Mutations in a minibinder against an archaeal ZPR1 protein

Target, a ZPR1 zinc finger domain-containing protein from a Desulfurococcaceae archaeon: MENSARMPERVFQYTIKCPLCGGEIIVSEYKYTIPYYGDILISSGTCPRCNYVYRNVDQLSGAEPRKIIYRVESPDDVNAIVIKSAYAKIEIPELGLIVEPGVYSQGYITTIEGLILDFINVVDSLYKEKELDSTRYTEILQKLNKARNGELKFTIIIYDYMGISDIVSDKTTREKLKTEEEHRESKAAS

Starting minibinder, 64 residues: MKYKWLKKIIIMDDDNVLLVAFQINEETGEQRRIVIYRKGPSKDVVTIDGKVYYRDENGLELIV

Folding the sequences together gives this model.
């Protein structure tokens, strides 16, 4: 709990079924004001049976579909806050990374470093389970570690038709996103 | 029983595509992942509406 001067206002509380073990999770929903972004609803709860953490991010007001573009050029840039809605697609071309959301995808708030750490954890798990050979693992991990430390210059692109996602920084480019139909027609021409 | 998609993560370089697709069973909460490794030019990978395709001169081939 943050100190009382900075405590978010709890808006609602409800229950959900834990997707891992079927236990009951009590979800608390809080309103936060993020400087330079606006008001969001953050939902979280922890399953008492298996310790699964449920989390989601939603917006109190409607927003236009948008494309977020952020260039990491220095170590300090990886500290930027990333707001990712459940519906957002993420691309990092220099790392060859794409994250395509599924219907049960979750929203969350993290940093750019935190996002990279999630990818590292996936790659580590693949290697430990013998689903990725050591040559490929080493190559991927070397790039991810450089990115994590801000030692590799790269671009993060977020496509969010719900208009919730952002990278909170003065450096961030925010473009109106064409409709999905317009986007697909543009890509099909290539 | 039905599995629903959580997310699909693609990691690629010029000649290799690694796809990790995460699913959850809506009834049991069981999670699983599907790992697909494919050699070939990564520029030919596209994603549309939650699906991942390999594009070649013959069109789109659904991967997952």
């Amino acid at each position: 709990m943050e100190n009382s001067a900075r405590m978010p206002e709890r808006v609602f509380q409800y229950t959900i079924k834990c997707p891992l073990c079927g236990g009951e999770i009590i979800v608390s929903e809080y309103k936060y004001t993020i400087p330079y972004y606006g008001d969001i609803l953050i939902s979280s709860g922890t399953c008492p049976r298996c310790n699964y953490v449920y989390r989601n991010v939603d917006q109190l007001s409607g927003a236009e579909p948008r494309k977020i573009i952020y260039r990491v050029e220095s170590p300090d840039d990886v500290n930027a806050i990333v707001i990712k809605s459940a519906y957002a697609k993420i691309e990092i071309p220099e790392l060859g990374l794409i994250v395509e959301p599924g219907v049960y995808s979750q929203g969350y708030i993290t940093t750019i470093e935190g996002l990279i750490l999630d990818f590292i954890n996936v790659v580590d798990s693949l290697y430990k389970e013998k689903e990725l050979d050591s040559t490929r693992y080493t190559e991927i991990l070397q790039k991810l570690n450089k990115a994590r430390n801000g030692e590799l210059k790269f671009t993060i692109i977020i496509y969010d038709y719900m208009g919730i996602s952002d990278i909170v920084s003065d450096k961030t480019t925010r473009e109106k996103l064409k409709t999905e139909e317009e986007h697909r027609e543009s890509k099909a021409a290539s | 029983m039905k599995y629903k998609w959580l997310k699909k993560i693609i990691i690629m370089d010029d000649d290799n595509v690694l796809l990790v697709a995460f699913q959850i069973n809506e009834e049991t909460g069981e999670q699983r992942r599907i790992v697909i490794y494919r050699k070939g030019p990564s520029k030919d990978v596209v994603t549309i509406d939650g699906k991942v395709y390999y594009r070649d001169e013959n069109g789109l081939e659904l991967i997952v």

The site comprised a target strand, Gly96 to Pro101, the following loop bearing Tyr104, and neighbouring helices carrying Val122, Leu126 and Ile140. The binder's first strand paired with the target strand, while its second and third strands faced the helices. All structures, and all gains, losses and ties, were computed rather than measured.

1. With p.Leu18Phe + p.Val20Ala + p.Ile24Lys + p.Tyr37Ile, predicted binding was far weaker. Binder Leu18, Val20 and Ile24, on the second strand, had covered target residues including Leu126, Val122 and Tyr104, while Tyr37 had grazed target Arg136. The variant had no reliable placement. Adding bulk, removing bulk and introducing charge together may have spoiled this hydrophobic face.

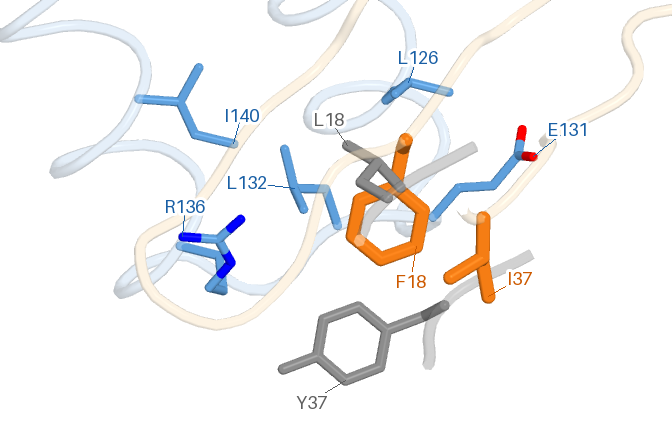
Mutations p.Leu18Phe + p.Tyr37Ile, overlaid on the earlier pose near target Leu126, Leu132 and Arg136, with old side chains gray, new ones orange and target residues blue. Only one of the repeated predictions is pictured each time, with dashes for its possible hydrogen bonds; the description keeps to bonds found in a majority of the models.

2. The pair p.Asn16Arg + p.Asp49Ser came out far behind in the prediction. Binder Asn16 had rested against target Arg136, so arginine there brought positive charges together, a plausible cost. Loop residue Ser49 removed a like-charge approach to target Glu180 but only brushed Glu100. Binder Leu18 also lost target Leu126.

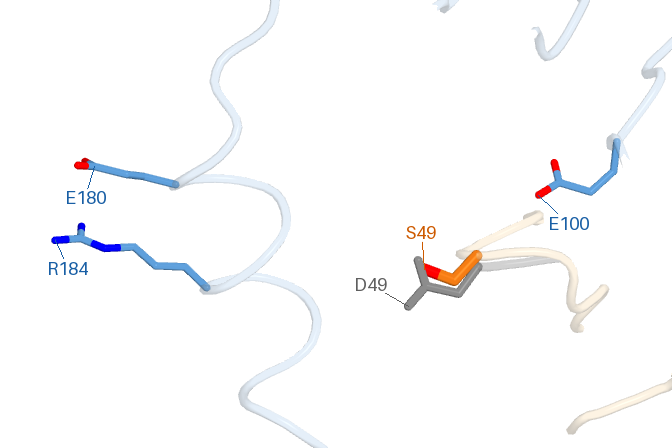
Mutation p.Asp49Ser with target Glu100, Glu180 and Arg184.

3. The modelled interaction became much weaker with p.Lys4Leu + p.Arg33Lys + p.Thr47Phe + p.Tyr54Phe. Binder Arg33, on the third strand, had hydrogen-bonded to the backbone and side chain of target Ser125. Lysine, with fewer hydrogen-bond donors, lost the backbone bond and switched salt bridges from target Glu131 to Glu129. Binder Phe47 reached target Ile98 but lacked threonine's bonds to target Lys89 and Glu100. Binder Leu4 lost target Val103, and position 54 stayed off the interface.

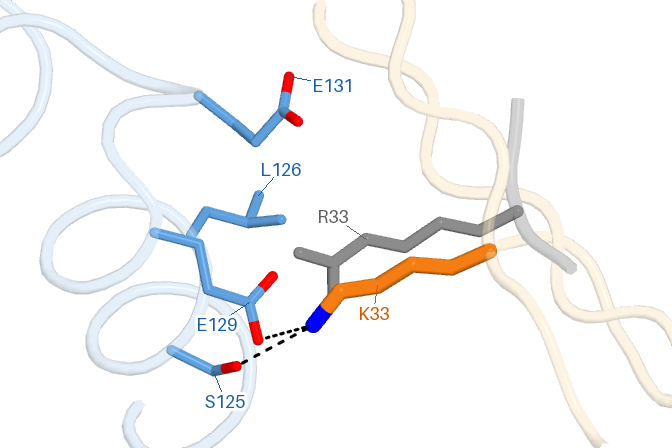
Mutation p.Arg33Lys with target Ser125, Leu126, Glu129 and Glu131.

4. Introducing p.Leu6Asp + p.Lys7Glu + p.Met12Pro + p.Glu26Lys was predicted to impair binding severely, leaving no dependable pose. Binder Leu6 and Met12 had made backbone bonds to target Gly102 and Gly96, and binder Leu6 and Glu26 had contacted target Tyr104. Binder Lys7 had been peripheral. Proline lacks an amide hydrogen and aspartate suits strands poorly, so either could have disrupted the pairing.

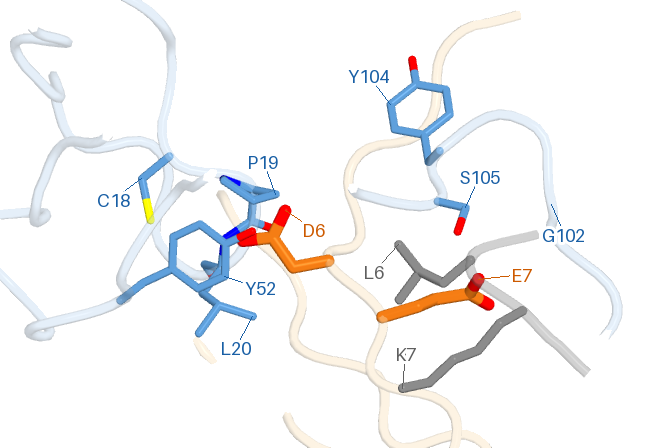
Mutations p.Leu6Asp + p.Lys7Glu, overlaid on the earlier pose near target Leu20, Gly102 and Tyr104.

5. For p.Lys7Glu + p.Thr47Val, predicted binding was stronger, and both mutations were carried forward. Binder Glu7 settled against target Val99, where lysine had only skimmed the nearby residues. Binder Val47, on the fourth strand, still touched target Glu100, although threonine's hydrogen bonds and one from binder Gly50 disappeared. Valine's preference for strands may have helped, but the contacts did not clearly explain the gain.

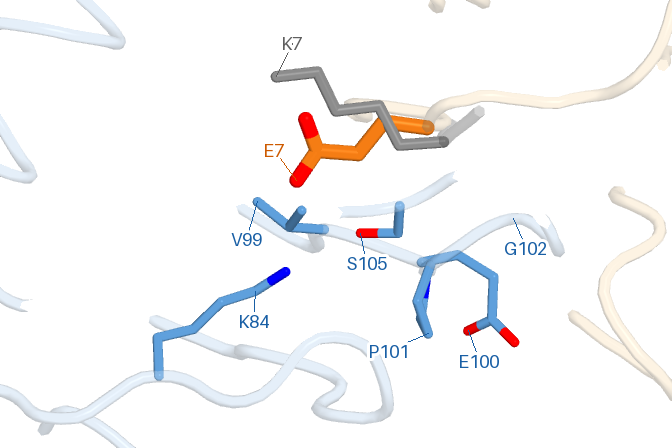
Mutation p.Lys7Glu with target Lys84, Val99, Glu100 and Ser105.

6. Predicted binding fell sharply with p.Leu18Asn + p.Gln31Arg, and the complex could not be modelled with confidence. Binder Leu18 had nestled against target Leu126 and Leu132, whereas binder Gln31 had no consistent partner by this stage. A polar amide between those leucines was the likelier problem.

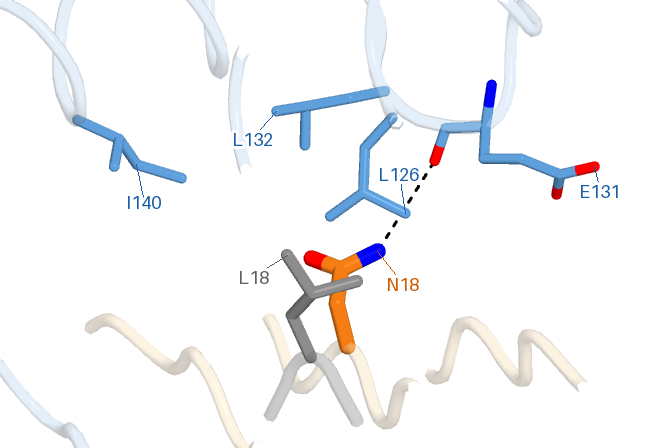
Mutation p.Leu18Asn with target Leu126, Leu132 and Ile140.

7. The set p.Leu6Ala + p.Glu26Arg + p.Gln31Asn + p.Tyr37Thr came out behind in the prediction. Binder Ala6 kept its contacts with target Gly102 and Tyr104 but offered less nonpolar surface. Binder Arg26 leaned on Tyr104 without glutamate's hydrogen bond, and Thr37 lost target Arg136. These losses apparently outweighed a new contact between binder Asn31 and target Leu20.

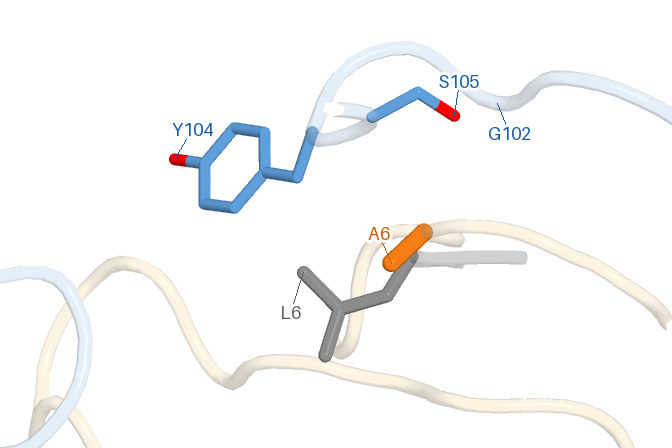
Mutation p.Leu6Ala with target Gly102, Tyr104 and Ser105.

8. With p.Trp5Phe + p.Gln31Arg, predicted binding was about the same, and the pair was not kept. Binder Phe5 retained the backbone bonds to target Val103 and Tyr104, which evidently did not need tryptophan. Binder Arg31 only grazed target Tyr52. Its tolerance here pointed to p.Leu18Asn as the cause of the loss in round 6.

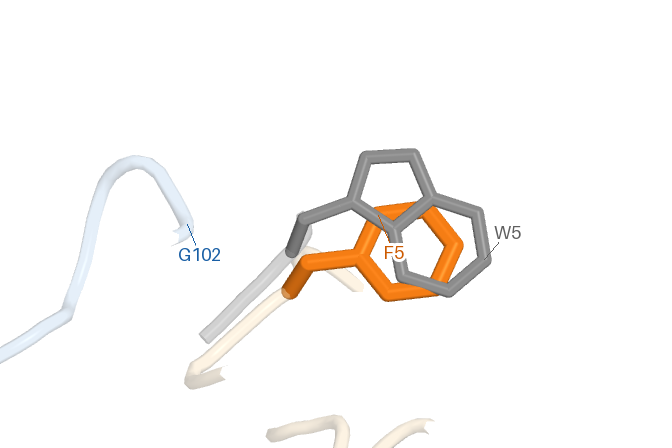
Mutation p.Trp5Phe beside target Gly102.

9. The modelled interaction weakened greatly with p.Trp5Phe + p.Ile10Lys. Binder Phe5 again kept its backbone bonds, implicating the lysine. Binder Lys10 preserved strand pairing with target Ile98 but traded side-chain contact with it for a salt bridge to target Glu100, and binder Arg33 loosened its hold on target Ser125. An exposed ion pair was probably a poor substitute for hydrophobic contact.

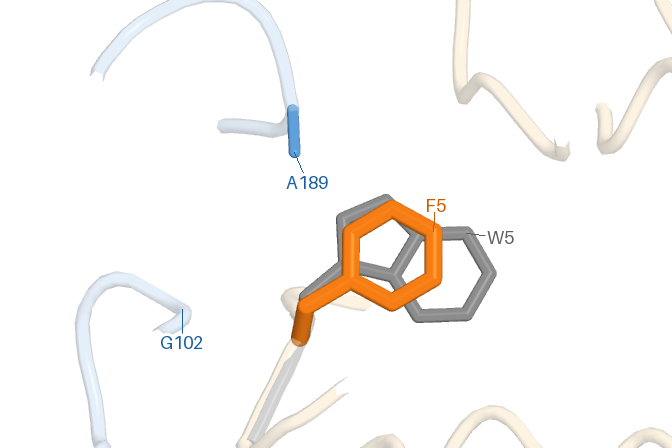
Mutation p.Trp5Phe with target Gly102 and Ala189.

10. Combining p.Leu18Phe + p.Asp49Arg was predicted to impair binding substantially. Binder Phe18 kept target Leu132 but lost Leu126, suggesting that the ring fitted poorly. Binder Asp49 had by then formed a salt bridge with target Arg184, which arginine replaced with opposing positive charges. The bridge from binder Asp13 to target Arg136 also vanished. Either mutation could have been responsible.

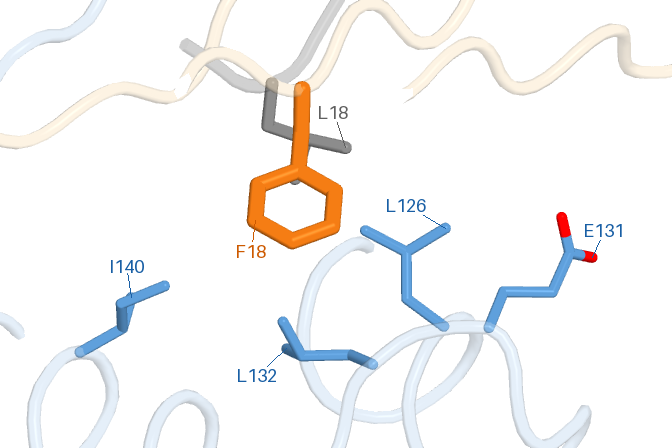
Mutation p.Leu18Phe with target Leu126, Leu132 and Ile140.

11. The variant p.Lys8Arg + p.Met12Pro finished far behind in the prediction and had no trustworthy pose. Binder Lys8 and Met12 had paired through their backbones with target Glu100 and Gly96. Arginine could in principle preserve such bonding, so proline, shared with round 4, was the more probable cause.

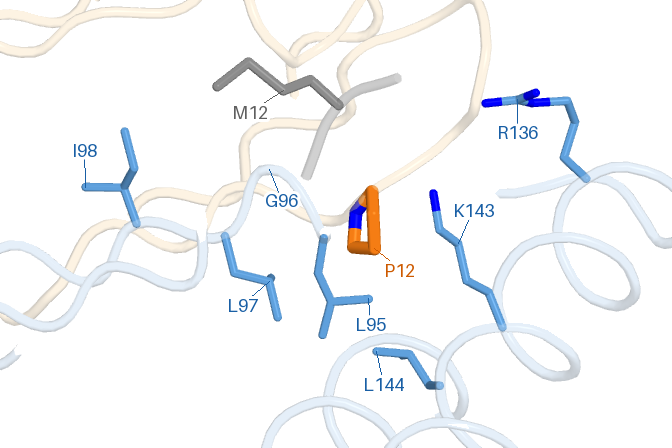
Mutation p.Met12Pro with target Leu95, Gly96, Ile98 and Lys143.

12. With p.Ile11Leu + p.Gln31Leu + p.Arg33Leu + p.Gly50Asn, predicted binding was far weaker, and placement on the target was uncertain. Binder Ile11 had fitted against target Leu97 and Ile140, and leucine changed that shape. Binder Leu33 could not reproduce arginine's polar bonds to target Ser125 and Glu131. Binder positions 31 and 50 had made little or no contact, making them less likely causes.

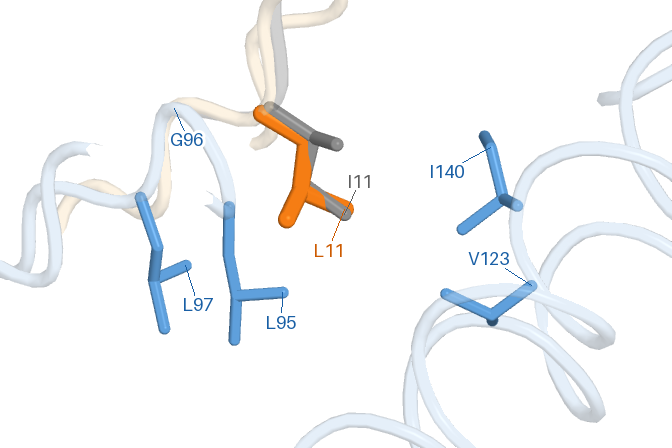
Mutation p.Ile11Leu with target Leu97, Val123 and Ile140.

13. The modelled interaction grew weaker with p.Ile11Val + p.Gln31Met. Binder Val11, one carbon smaller than isoleucine, still reached target Ile140 but no longer Leu97. Binder Met31, like glutamine, found no lasting partner, so incomplete filling at position 11 seemed the best explanation.

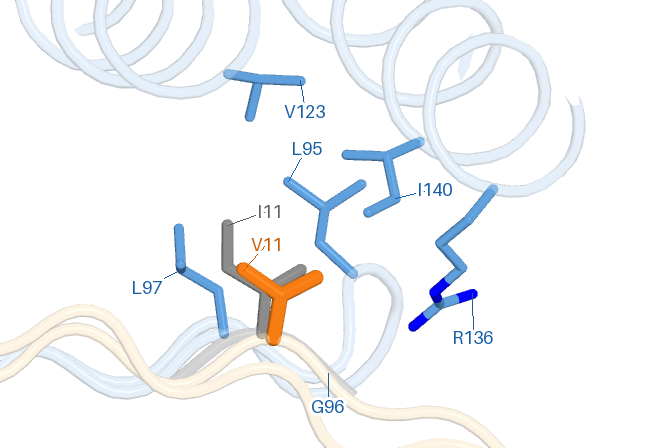
Mutation p.Ile11Val with target Leu97, Val123 and Ile140.

14. The pair p.Lys8Ala + p.Tyr37His was predicted to impair binding. Binder Ala8 kept the backbone bond to target Glu100, although alanine favors strands only weakly. Binder His37 left target Arg136 to bond with the Glu131 backbone and touch Leu132. It may have displaced binder Leu18, which lost Leu132, while binder Arg33 lost its bond to the target Ser125 backbone.

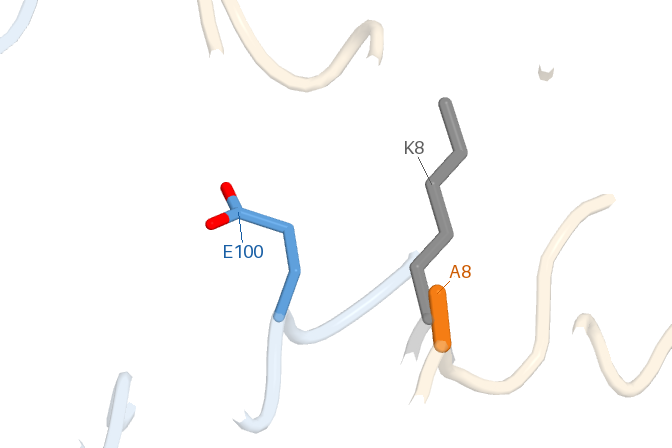
Mutation p.Lys8Ala beside target Glu100.

15. The set p.Trp5Leu + p.Lys8Val + p.Met12Gln + p.Pro41Asn came out ahead in the prediction and became the best design so far. Binder Leu5 and Val8 kept their backbone bonds, with Leu5 adding contact with target Gly102 and valine suiting a strand. Binder Gln12 gave up target Ile98 but gained bonds from its backbone to target Leu95 and Lys143. Binder position 41 remained out of contact, while Asp13 and Leu18 newly reached target Ile140. Longer strand pairing may have helped, though no mutation was tested alone.

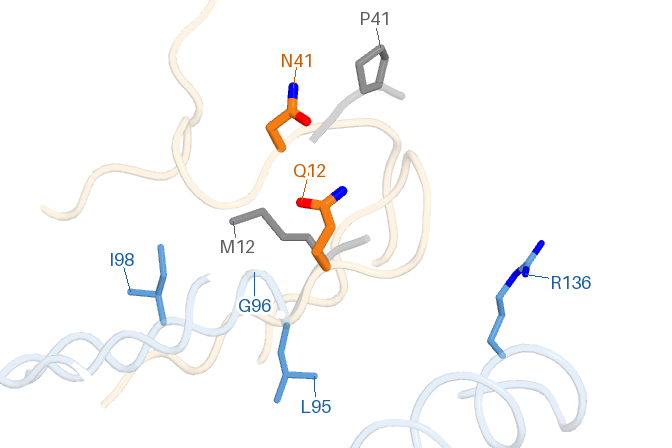
Mutations p.Met12Gln + p.Pro41Asn with target Leu95, Gly96, Ile98 and Arg136.

16. Predicted binding was stronger with p.Leu6Ile + p.Ile36Val, and both were retained. Binder Ile6, like leucine, bonded to the backbone of target Gly102 and Ser105 and lay against Tyr104. Binder position 36 stayed clear of the target, and Glu7 lost its firm contact with target Val99. The contacts did not explain the gain, though isoleucine's branching near the backbone may have steadied the strand.

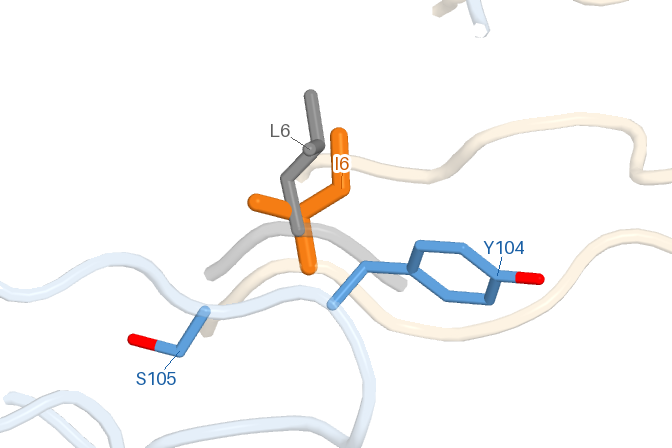
Mutation p.Leu6Ile with target Tyr104 and Ser105.

17. With p.Glu7Asp + p.Ile9Leu + p.Ile24Val + p.Ser42Val, the modelled interaction was essentially unchanged, and the best design so far stood. Binder Asp7 bonded to target Ser105, Leu9 reached beyond target Phe119 to Leu97 and Val122, and Val24 added target Leu20. Binder Val42 gained target Ile98 but lost serine's bond to Gly96, and binder Gln12 lost its bond to target Leu95. The gains and losses may have cancelled.

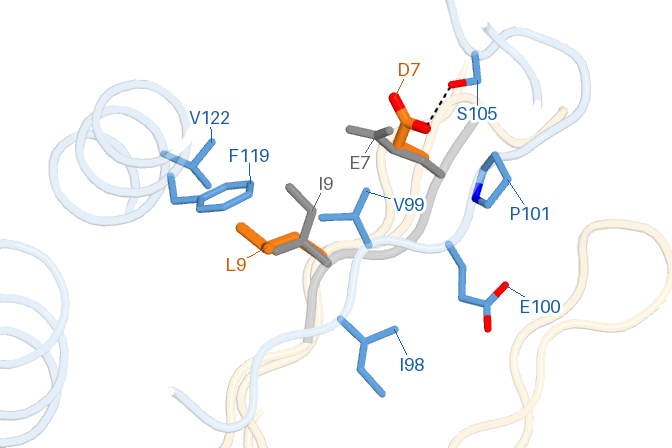
Mutations p.Glu7Asp + p.Ile9Leu with target Val99, Ser105, Phe119 and Val122.

The best design overall came from round 16 and carried p.Trp5Leu + p.Leu6Ile + p.Lys7Glu + p.Lys8Val + p.Met12Gln + p.Ile36Val + p.Pro41Asn + p.Thr47Val. Its interface was confidently modelled, and its predicted binding was far stronger than that of the start.

Final sequence: MKYKLIEVIIIQDDDNVLLVAFQINEETGEQRRIVVYRKGNSKDVVVIDGKVYYRDENGLELIV

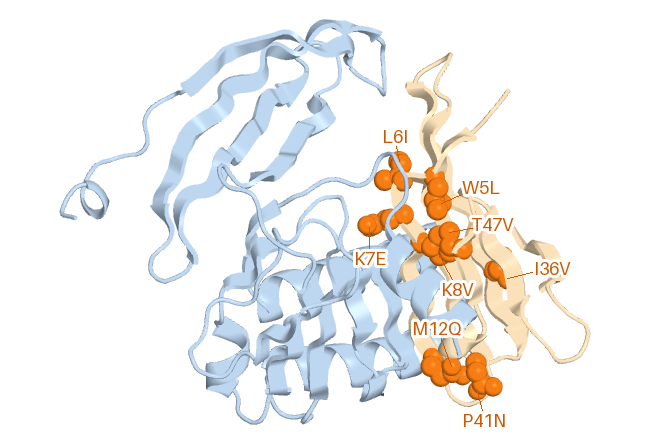
The final complex, with the target pale blue, the binder pale orange and side chains that differ from the start shown as orange spheres.

The predictions favored a binder whose residues 5 to 12 paired backbone to backbone with the target from Leu95 to Ser105. Strand-forming side chains appeared to suit this edge, notably isoleucine at binder position 6 and valine at 8, with glutamine accepted at 12. They also favored closely fitted aliphatic residues: binder Ile10 against target Ile98, Ile11 against target Leu97 and Ile140, and Leu18 among target Leu126, Leu132 and Ile140. Binder Val20 and Phe22 covered target Val122. Around this core, the preferred designs kept binder Arg33 for target Ser125 and Glu131, Glu26 for target Tyr104, and Tyr37 for target Arg136.

Since mutations came in groups, the cautions were inferences. The predictions argued against proline at binder position 12, lysine at 10, replacing Ile11 or Arg33, aromatic or polar residues at 18, and new positive charges beside target Arg136 or Arg184.